# Side-chain changes in a nanobody directed at an S-protein homolog from Linum trigynum

The surface covered by the binder consisted mostly of loops on the S-protein homolog from Linum trigynum, together with a hydrophobic patch on its strands. The binder was a nanobody (VHH) of 113 residues, numbered sequentially along the chain rather than by an antibody scheme. All structures were computed, as was every judgement of whether a change strengthened, weakened or preserved binding; nothing was measured.

Target sequence: MDIVATTIWMIVATIVTGPSSLVQKVEGAIMNPTRVTVINMLTAKSDLMIHCKSKNDDLGEHVQPYQQSFAWNFRPNFWQTTLFFCSFAWQGSGDSHSFDIYVQRRDQSRCVDCRWAITENGPCLYTWRSSDYDVCYPFKN

Starting nanobody sequence: QVQLVESGGGLVQPGRSLRLSCAASGYDLSIHSPAWYRQAPGKQRELVASISSSGNTNYADSVKGRFTISRDNGKNTVYLQMNSLKPEDTAVYYCNVGFGKYWGQGTQVTVSS

Predicted structure:
């Protein structure tokens, strides 16, 4: 169900109904809606299977052709414990490979539009400073 | 239920050709990435060829230029055309879909003089 993938990133608008424009600016600062995008950048140009979950949501298996992406929106929780973890597979990969694609304490200060390129060597995060996918991690397994 | 049935294996002399077929039921090959693997005695199963949903093909270095993967979406069937066969190509050949989830029973290919 793609309702989970489109989770509530516009909810901020009505939390506090104060009478001034100053209150609405504060409302925008309370919670940062976050988008995660996962892009297939496998050098072999294989299809990428992506399966992401959180504690409460299973986003389902998605197969993305080369250079196509899967994305979802969410609002990180107040206690700073929001976690999405993903498994990745492609033809020839063997068992699936895992990565914690969003870890709130790791990521909330570095992206609200978190873009990841997936290669056979691991995920790389887009940074606005470099305009490139230059923060790379190995898969957990 | 997903079923994959390989056929077309056999005993052939070096330099000859074979065409393997894998007919699928319960799984739509037109929107998934099927592949051929092989396993020689005493060796690990290895990827031979794959074809992506967009038609991009990938081959093991040992078979590039000799083998061609293709599919017929109307028949829900994937093929492996194997030309210029060598003794080193001797193996059981397996069809795979679902990124390792579903496998056929395999078809033996033996290349020997």
């Amino acid at each position: 169900m793609d309702i989970v993938a489109t989770t509530i990133w516009m909810i901020v608008a009505t939390i506090v109904t104060g009478p001034s424009s100053l209150v609405q600016k504060v409302e925008g600062a309370i919670m940062n809606p976050t988008r995660v995008t996962v892009i297939n950048m496998l050098t072999a140009k294989s299809d990428l299977m992506i399966h992401c979950k959180s504690k409460n949501d299973d986003l389902g298996e998605h197969v993305q052709p080369y250079q196509q992406s899967f994305a979802w929106n969410f609002r990180p929780n107040f206690w700073q414990t929001t976690l999405f973890f993903c498994s990745f597979a492609w033809q020839g990969s063997g068992d699936s490979h895992s990565f914690d694609i969003y870890v709130q304490r790791r990521d909330q200060s570095r992206c609200v539009d978190c873009r990841w390129a997936i290669t056979e060597n691991g995920p790389c995060l887009y940074t606005w400073r470099s305009s490139d996918y230059d923060v790379c991690y190995p898969f957990k397994n | 239920q997903v079923q994959l049935v390989e056929s077309g294996g056999g005993l052939v002399q070096p330099g000859r050709s074979l065409r393997l077929s894998c007919a699928a039921s319960g799984y739509d090959l037109s929107i998934h990435s099927p592949a051929w693997y092989r396993q020689a005695p005493g060796k690990q199963r290895e990827l031979v060829a794959s074809i992506s949903s967009s038609g991009n093909t990938n081959y093991a270095d040992s078979v590039k230029g000799r083998f061609t993967i293709s599919r017929d979406n109307g028949k829900n069937t994937v093929y492996l055309q194997m030309n210029s066969l060598k003794p080193e190509d001797t193996a059981v050949y397996y069809c795979n879909v679902g990124f390792g989830k579903y496998w056929g029973q395999g078809t033996q290919v033996t290349v020997s003089s």

In the starting model, the target's Gln91 was surrounded by the binder's Ser33, Ala35, Tyr37, Ser50, Asn96 and Phe99. Phe99, in CDR3, also lay against target Met49, Val63, Ala89 and Trp90, while CDR2 ran along the target loop from Ala44 to Asp47. Each step made one change to the parent, meaning the best design up to that point, and was compared with it.

## 1. Alanine 35 to tyrosine

Predicted affinity fell sharply when alanine 35, in CDR1, was changed to tyrosine. The alanine's methyl group had rested against target Gln91, whereas the variant could not be placed on the target with confidence. A phenol ring probably needed more room than this crowded site offered. Alanine was retained.

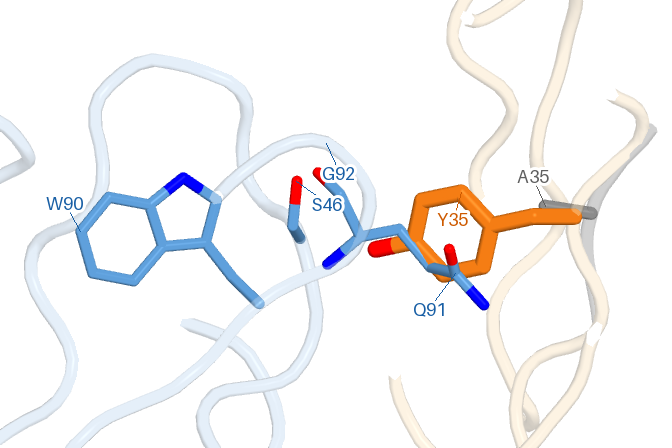
Alanine 35 to tyrosine, laid onto the parent's pose near target Ser46, Trp90, Gln91 and Gly92, with the old side chain gray, the new one orange and target residues blue. In every panel, a dashed line is a polar contact in that particular model; the text follows the consensus of the predictions, so the two can differ.

## 2. Isoleucine 31 to lysine

Changing isoleucine 31, in CDR1, to lysine gave a stronger predicted binder. Neither side chain touched the target consistently, so the contacts did not explain the gain. Lysine generally suits a solvent-facing position better than isoleucine does, but such a benefit here was only conjecture. This variant became the parent.

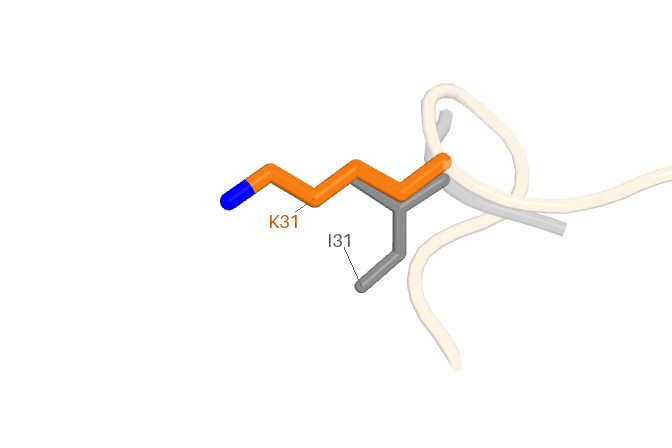
Isoleucine 31 to lysine, with no target residue close enough to be drawn.

## 3. Serine 53 to glycine

Serine 53 to glycine, in CDR2, yielded a poorer binder in the prediction. The serine had hydrogen-bonded to target Asp47 through both its backbone and its side chain, and glycine kept only the backbone bond. The binder's Phe99 also lost contact with target Gln91. A hydroxyl is a good donor to a carboxylate, and its removal plausibly contributed to the decline. Serine stayed.

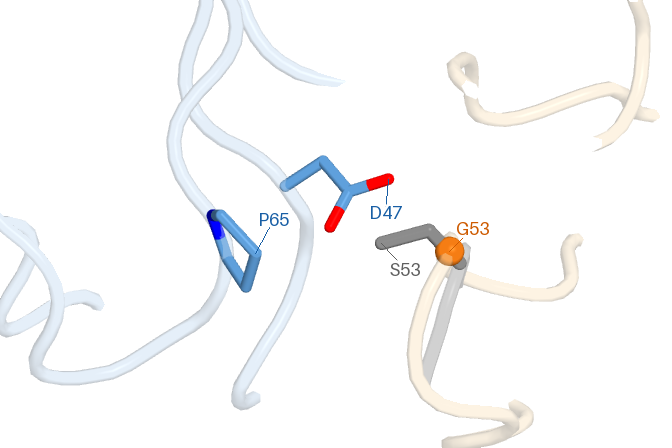
Serine 53 to glycine, beside target Asp47 and Pro65.

## 4. Asparagine 56 to tyrosine

On this prediction, changing asparagine 56 to tyrosine made binding stronger. The asparagine, in CDR2, had lain against target Lys45; the tyrosine kept that contact and also reached target Tyr66. An aromatic ring can cover both the aliphatic stem of a lysine and a neighbouring ring, which probably accounted for the gain. The variant, carrying Lys31 and Tyr56, became the parent.

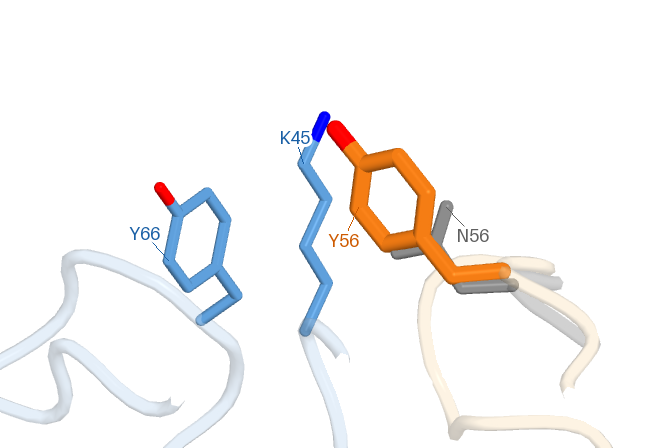
Asparagine 56 to tyrosine, beside target Lys45 and Tyr66.

## 5. Serine 50 to asparagine

With serine 50 changed to asparagine, the modelled interaction was strongly disfavoured. This CDR2 position touched target Gln91 before and after, but the binder's Phe99 no longer met target Ala89. The larger amide gained no hydrogen bond to the target and may have disturbed the close fit around Gln91. The change was discarded.

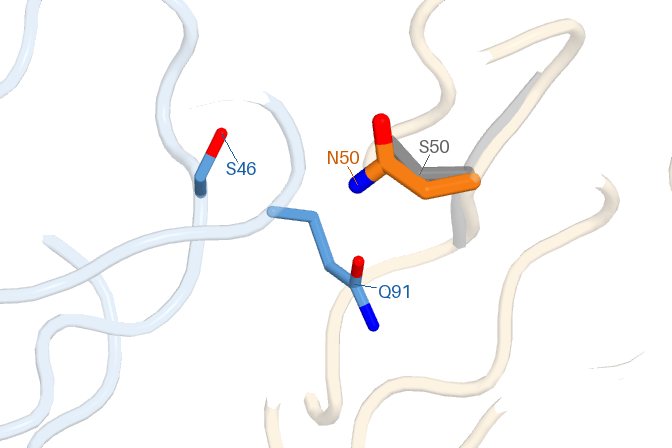
Serine 50 to asparagine, beside target Ser46 and Gln91.

## 6. Serine 33 to alanine

The effect of changing serine 33 to alanine was a reduction in predicted binding. Like the serine, alanine at this CDR1 position lay against target Asp47 and hydrogen-bonded through its backbone to target Gln91. The visible loss was elsewhere, between the binder's Phe99 and Gln91. The hydroxyl may have helped to organise the site, although it had no hydrogen bond of its own to the target. Serine was kept.

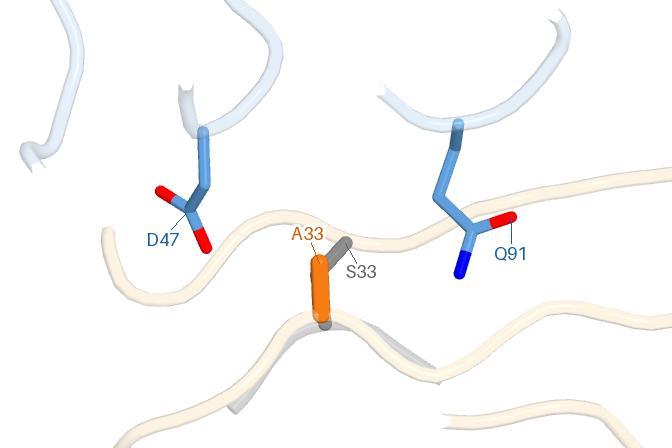
Serine 33 to alanine, beside target Asp47 and Gln91.

## 7. Tyrosine 56 to glutamine

Predicted affinity went down when tyrosine 56 was changed to glutamine. The glutamine still met target Lys45 but not Tyr66, much like the original asparagine. A flexible amide apparently could not stand in for a ring spanning both target residues. Tyr56 remained in the parent.

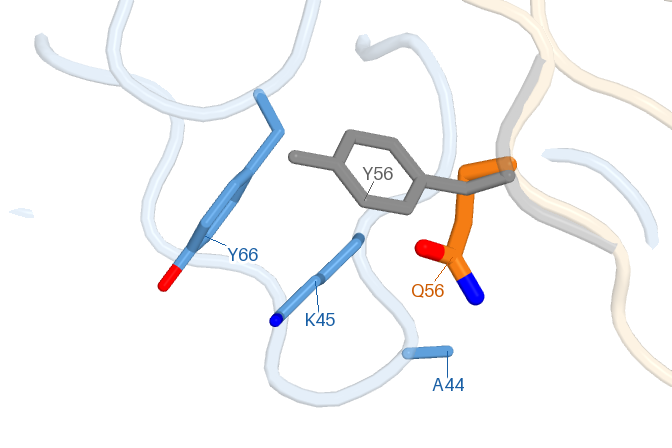
Tyrosine 56 to glutamine, beside target Ala44, Lys45 and Tyr66.

## 8. Asparagine 58 to aspartate

Exchanging asparagine 58, in CDR2, for aspartate left a weaker predicted binder. The asparagine had rested on target Ala44 and hydrogen-bonded to its backbone, whereas aspartate only grazed that residue. The two side chains are almost the same shape, but a carboxylate cannot donate a hydrogen bond to a backbone carbonyl. Loss of the donor was therefore a likely cause, and asparagine was retained.

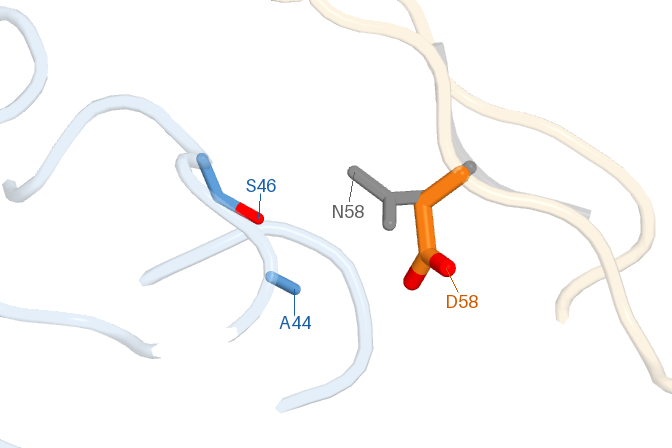
Asparagine 58 to aspartate, beside target Ala44 and Ser46.

## 9. Serine 53 to lysine

Serine 53 to lysine produced a much worse binder in the model. Lysine preserved the backbone hydrogen bond to target Asp47, lay against that residue and gained a hydrogen bond to the backbone of target Val63. However, the side-chain bond to Asp47 disappeared, and no salt bridge replaced it. The long chain seemed to overshoot the carboxylate that serine had met at close range. The parent was unchanged.

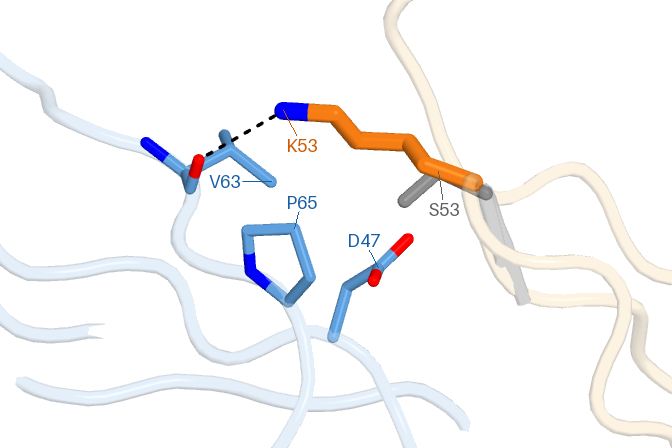
Serine 53 to lysine, beside target Asp47, Val63 and Pro65.

## 10. Tyrosine 56 to serine

By this prediction, changing tyrosine 56 to serine made binding far weaker. Serine hardly reached target Lys45 and had no contact with Tyr66. The drop exceeded that for glutamine, which had at least stayed against the lysine, suggesting that both target residues contributed at this position. Tyrosine was kept.

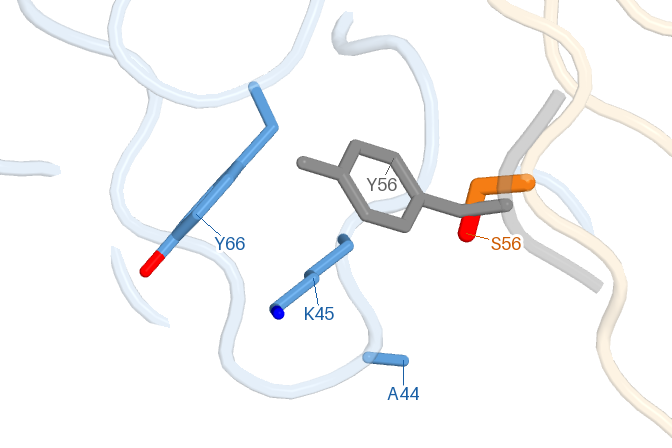
Tyrosine 56 to serine, beside target Ala44, Lys45 and Tyr66.

## 11. Serine 53 to asparagine

After serine 53 was changed to asparagine, the computed interaction was heavily disfavoured. Asparagine maintained the backbone and side-chain hydrogen bonds to target Asp47 and also pressed against it, so no lost contact explained the result. Together with the glycine and lysine variants, it suggested that this position needed a very small side chain as well as a donor. Serine again stayed.

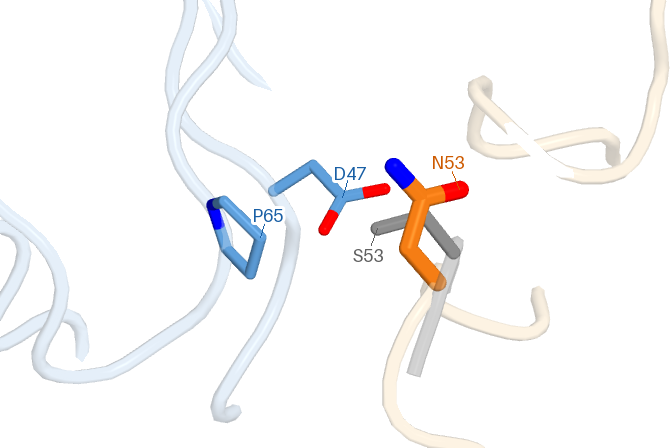
Serine 53 to asparagine, beside target Asp47 and Pro65.

## 12. Serine 52 to leucine

The effect of changing serine 52 to leucine, judged against the parent, was a large reduction in predicted binding. This CDR2 serine had only brushed target Lys45 and Asp47, yet the leucine variant gave no reliable binding pose. Light contact did not necessarily mean spare room: a branched, nonpolar group may have crowded the charged target loop or distorted CDR2. The change was dropped.

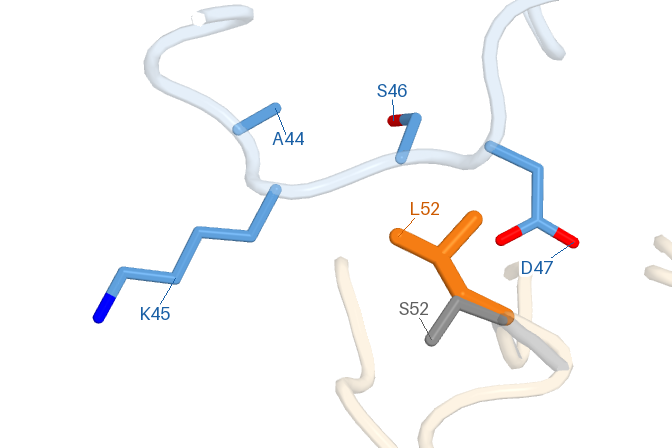
Serine 52 to leucine, laid onto the parent's pose near target Ala44, Lys45, Ser46 and Asp47.

## 13. Asparagine 58 to valine

Predicted affinity dropped steeply when asparagine 58 was changed to valine. The parent's contact and hydrogen bond with target Ala44 gave way to a complex too uncertain to interpret. Like aspartate, valine lacks a side-chain donor, and it also branches close to the backbone, which may have made it the more disruptive replacement. Asn58 was retained.

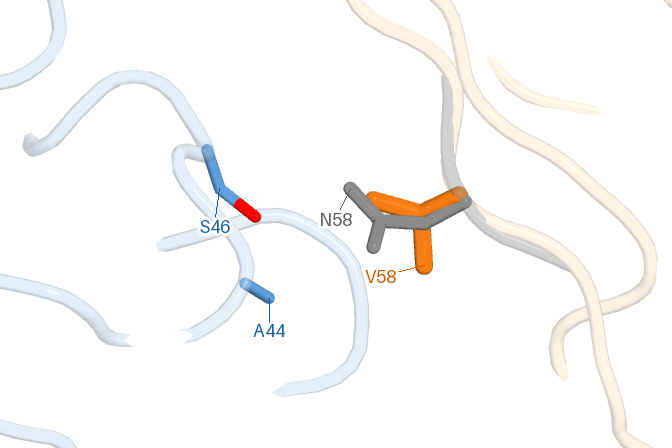
Asparagine 58 to valine, laid onto the parent's pose near target Ala44 and Ser46.

## 14. Tyrosine 56 to tryptophan

Swapping tyrosine 56 for tryptophan left a far weaker binder in the prediction. The indole lay against target Lys45 but lost Tyr66. Glutamine had shown the same contacts with a smaller penalty, so that loss could not be the whole explanation. The larger ring system may have fitted poorly, implying that shape mattered beyond aromatic character. Tyrosine stayed.

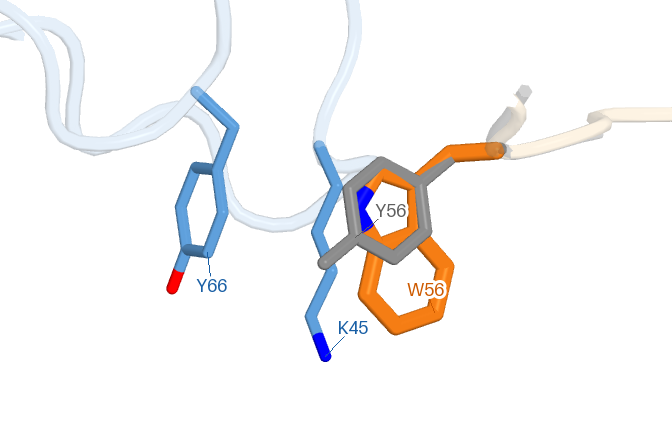
Tyrosine 56 to tryptophan, beside target Lys45 and Tyr66.

## 15. Serine 53 to arginine

Serine 53 to arginine gave a considerably poorer predicted binder. Arginine kept the backbone bond to target Asp47, lay against Asp47 and Pro65, and hydrogen-bonded to the backbone of target Val63. As with lysine, the side-chain bond to Asp47 was lost without a salt bridge forming. The binder's Tyr56 also parted from target Tyr66, suggesting that the added bulk had shifted CDR2. The change was not carried forward.

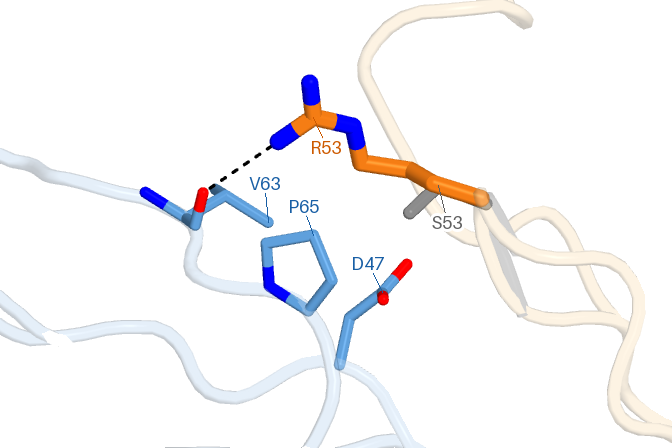
Serine 53 to arginine, beside target Asp47, Val63 and Pro65.

## 16. Serine 33 to aspartate

In the calculation, changing serine 33 to aspartate made binding much weaker. The serine had touched target Asp47 and bonded through its backbone to Gln91, but no dependable pose emerged for the variant. A larger, negatively charged group next to Asp47 probably introduced both crowding and repulsion. Serine was kept.

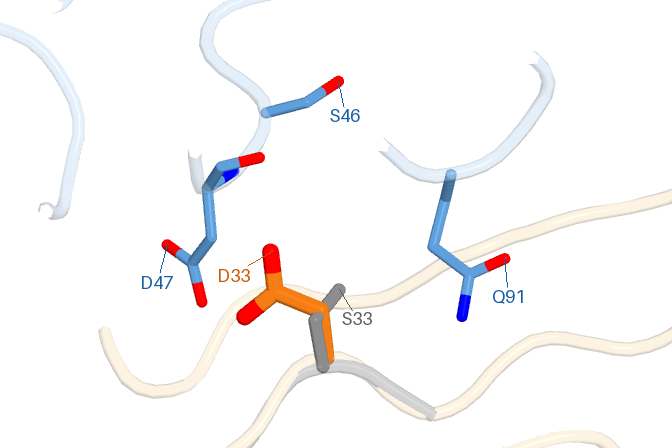
Serine 33 to aspartate, laid onto the parent's pose near target Ser46, Asp47 and Gln91.

## 17. Serine 33 to tyrosine

With serine 33 changed to tyrosine, the predicted interaction was greatly disfavoured. Tyrosine preserved the contact with target Asp47 and the backbone bond to Gln91, and even reached target Val63, so the contacts alone did not account for the decline. Alanine had cost less than either aspartate or tyrosine, which pointed to a tight site best filled by a small, neutral hydroxyl. The parent was retained.

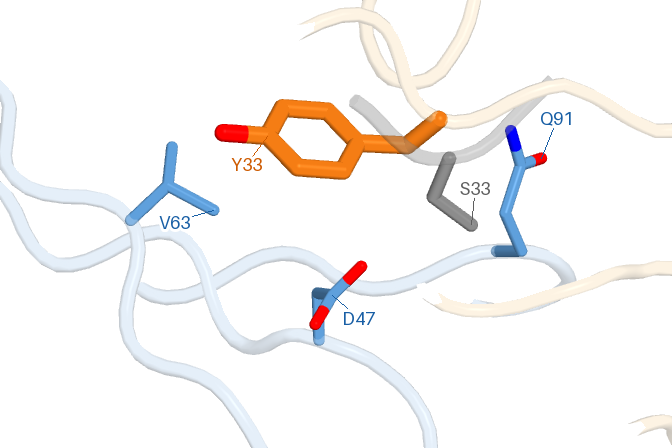
Serine 33 to tyrosine, beside target Asp47, Val63 and Gln91.

## The resulting design

The best design was the one reached at step 4, combining isoleucine 31 to lysine with asparagine 56 to tyrosine. It was predicted to bind far better than the starting nanobody, and its interface was modelled with confidence.

Final nanobody sequence: QVQLVESGGGLVQPGRSLRLSCAASGYDLSKHSPAWYRQAPGKQRELVASISSSGYTNYADSVKGRFTISRDNGKNTVYLQMNSLKPEDTAVYYCNVGFGKYWGQGTQVTVSS

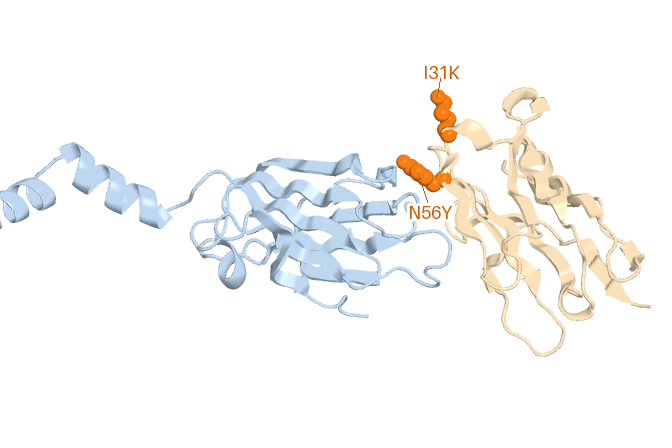
The whole final complex, with the target pale blue, the binder pale orange and the side chains that differ from the start shown as orange spheres.

## What the predictions favoured on this target

The modelled interface centred on target Gln91, which hydrogen-bonded to the binder's Tyr37, Asn96 and the backbone of Ser33. Framework Tyr37 also bonded to the backbone of target Gly92, against which binder Leu47 rested. Phe99 covered target Asp47, Met49, Val63, Ala89, Trp90 and Gln91. Binder positions 37, 47, 96 and 99 were never varied, so their importance was inferred from contacts alone.

Around target Gln91 and Asp47, the predictions favoured small binder side chains: alanine at 35 and serine at 33, 50, 52 and 53, with the Ser53 hydroxyl bonding to Asp47. Toward the other end of the Ala44 to Asp47 loop, they favoured an amide donor at binder position 58 for the backbone of target Ala44, and tyrosine at 56 to span target Lys45 and Tyr66. Lysine was preferred to isoleucine at binder position 31, for no reason evident in the contacts.

The changes to avoid, on these predictions, were added bulk at any of the small positions, removal of the hydroxyl at 33 or 53, an acidic residue at 33, loss of the donor at 58, and a smaller polar residue or tryptophan at 56. Long basic side chains at 53 were also disfavoured despite the nearby target Asp47, and the extra contacts they made did not compensate for their apparently poor fit.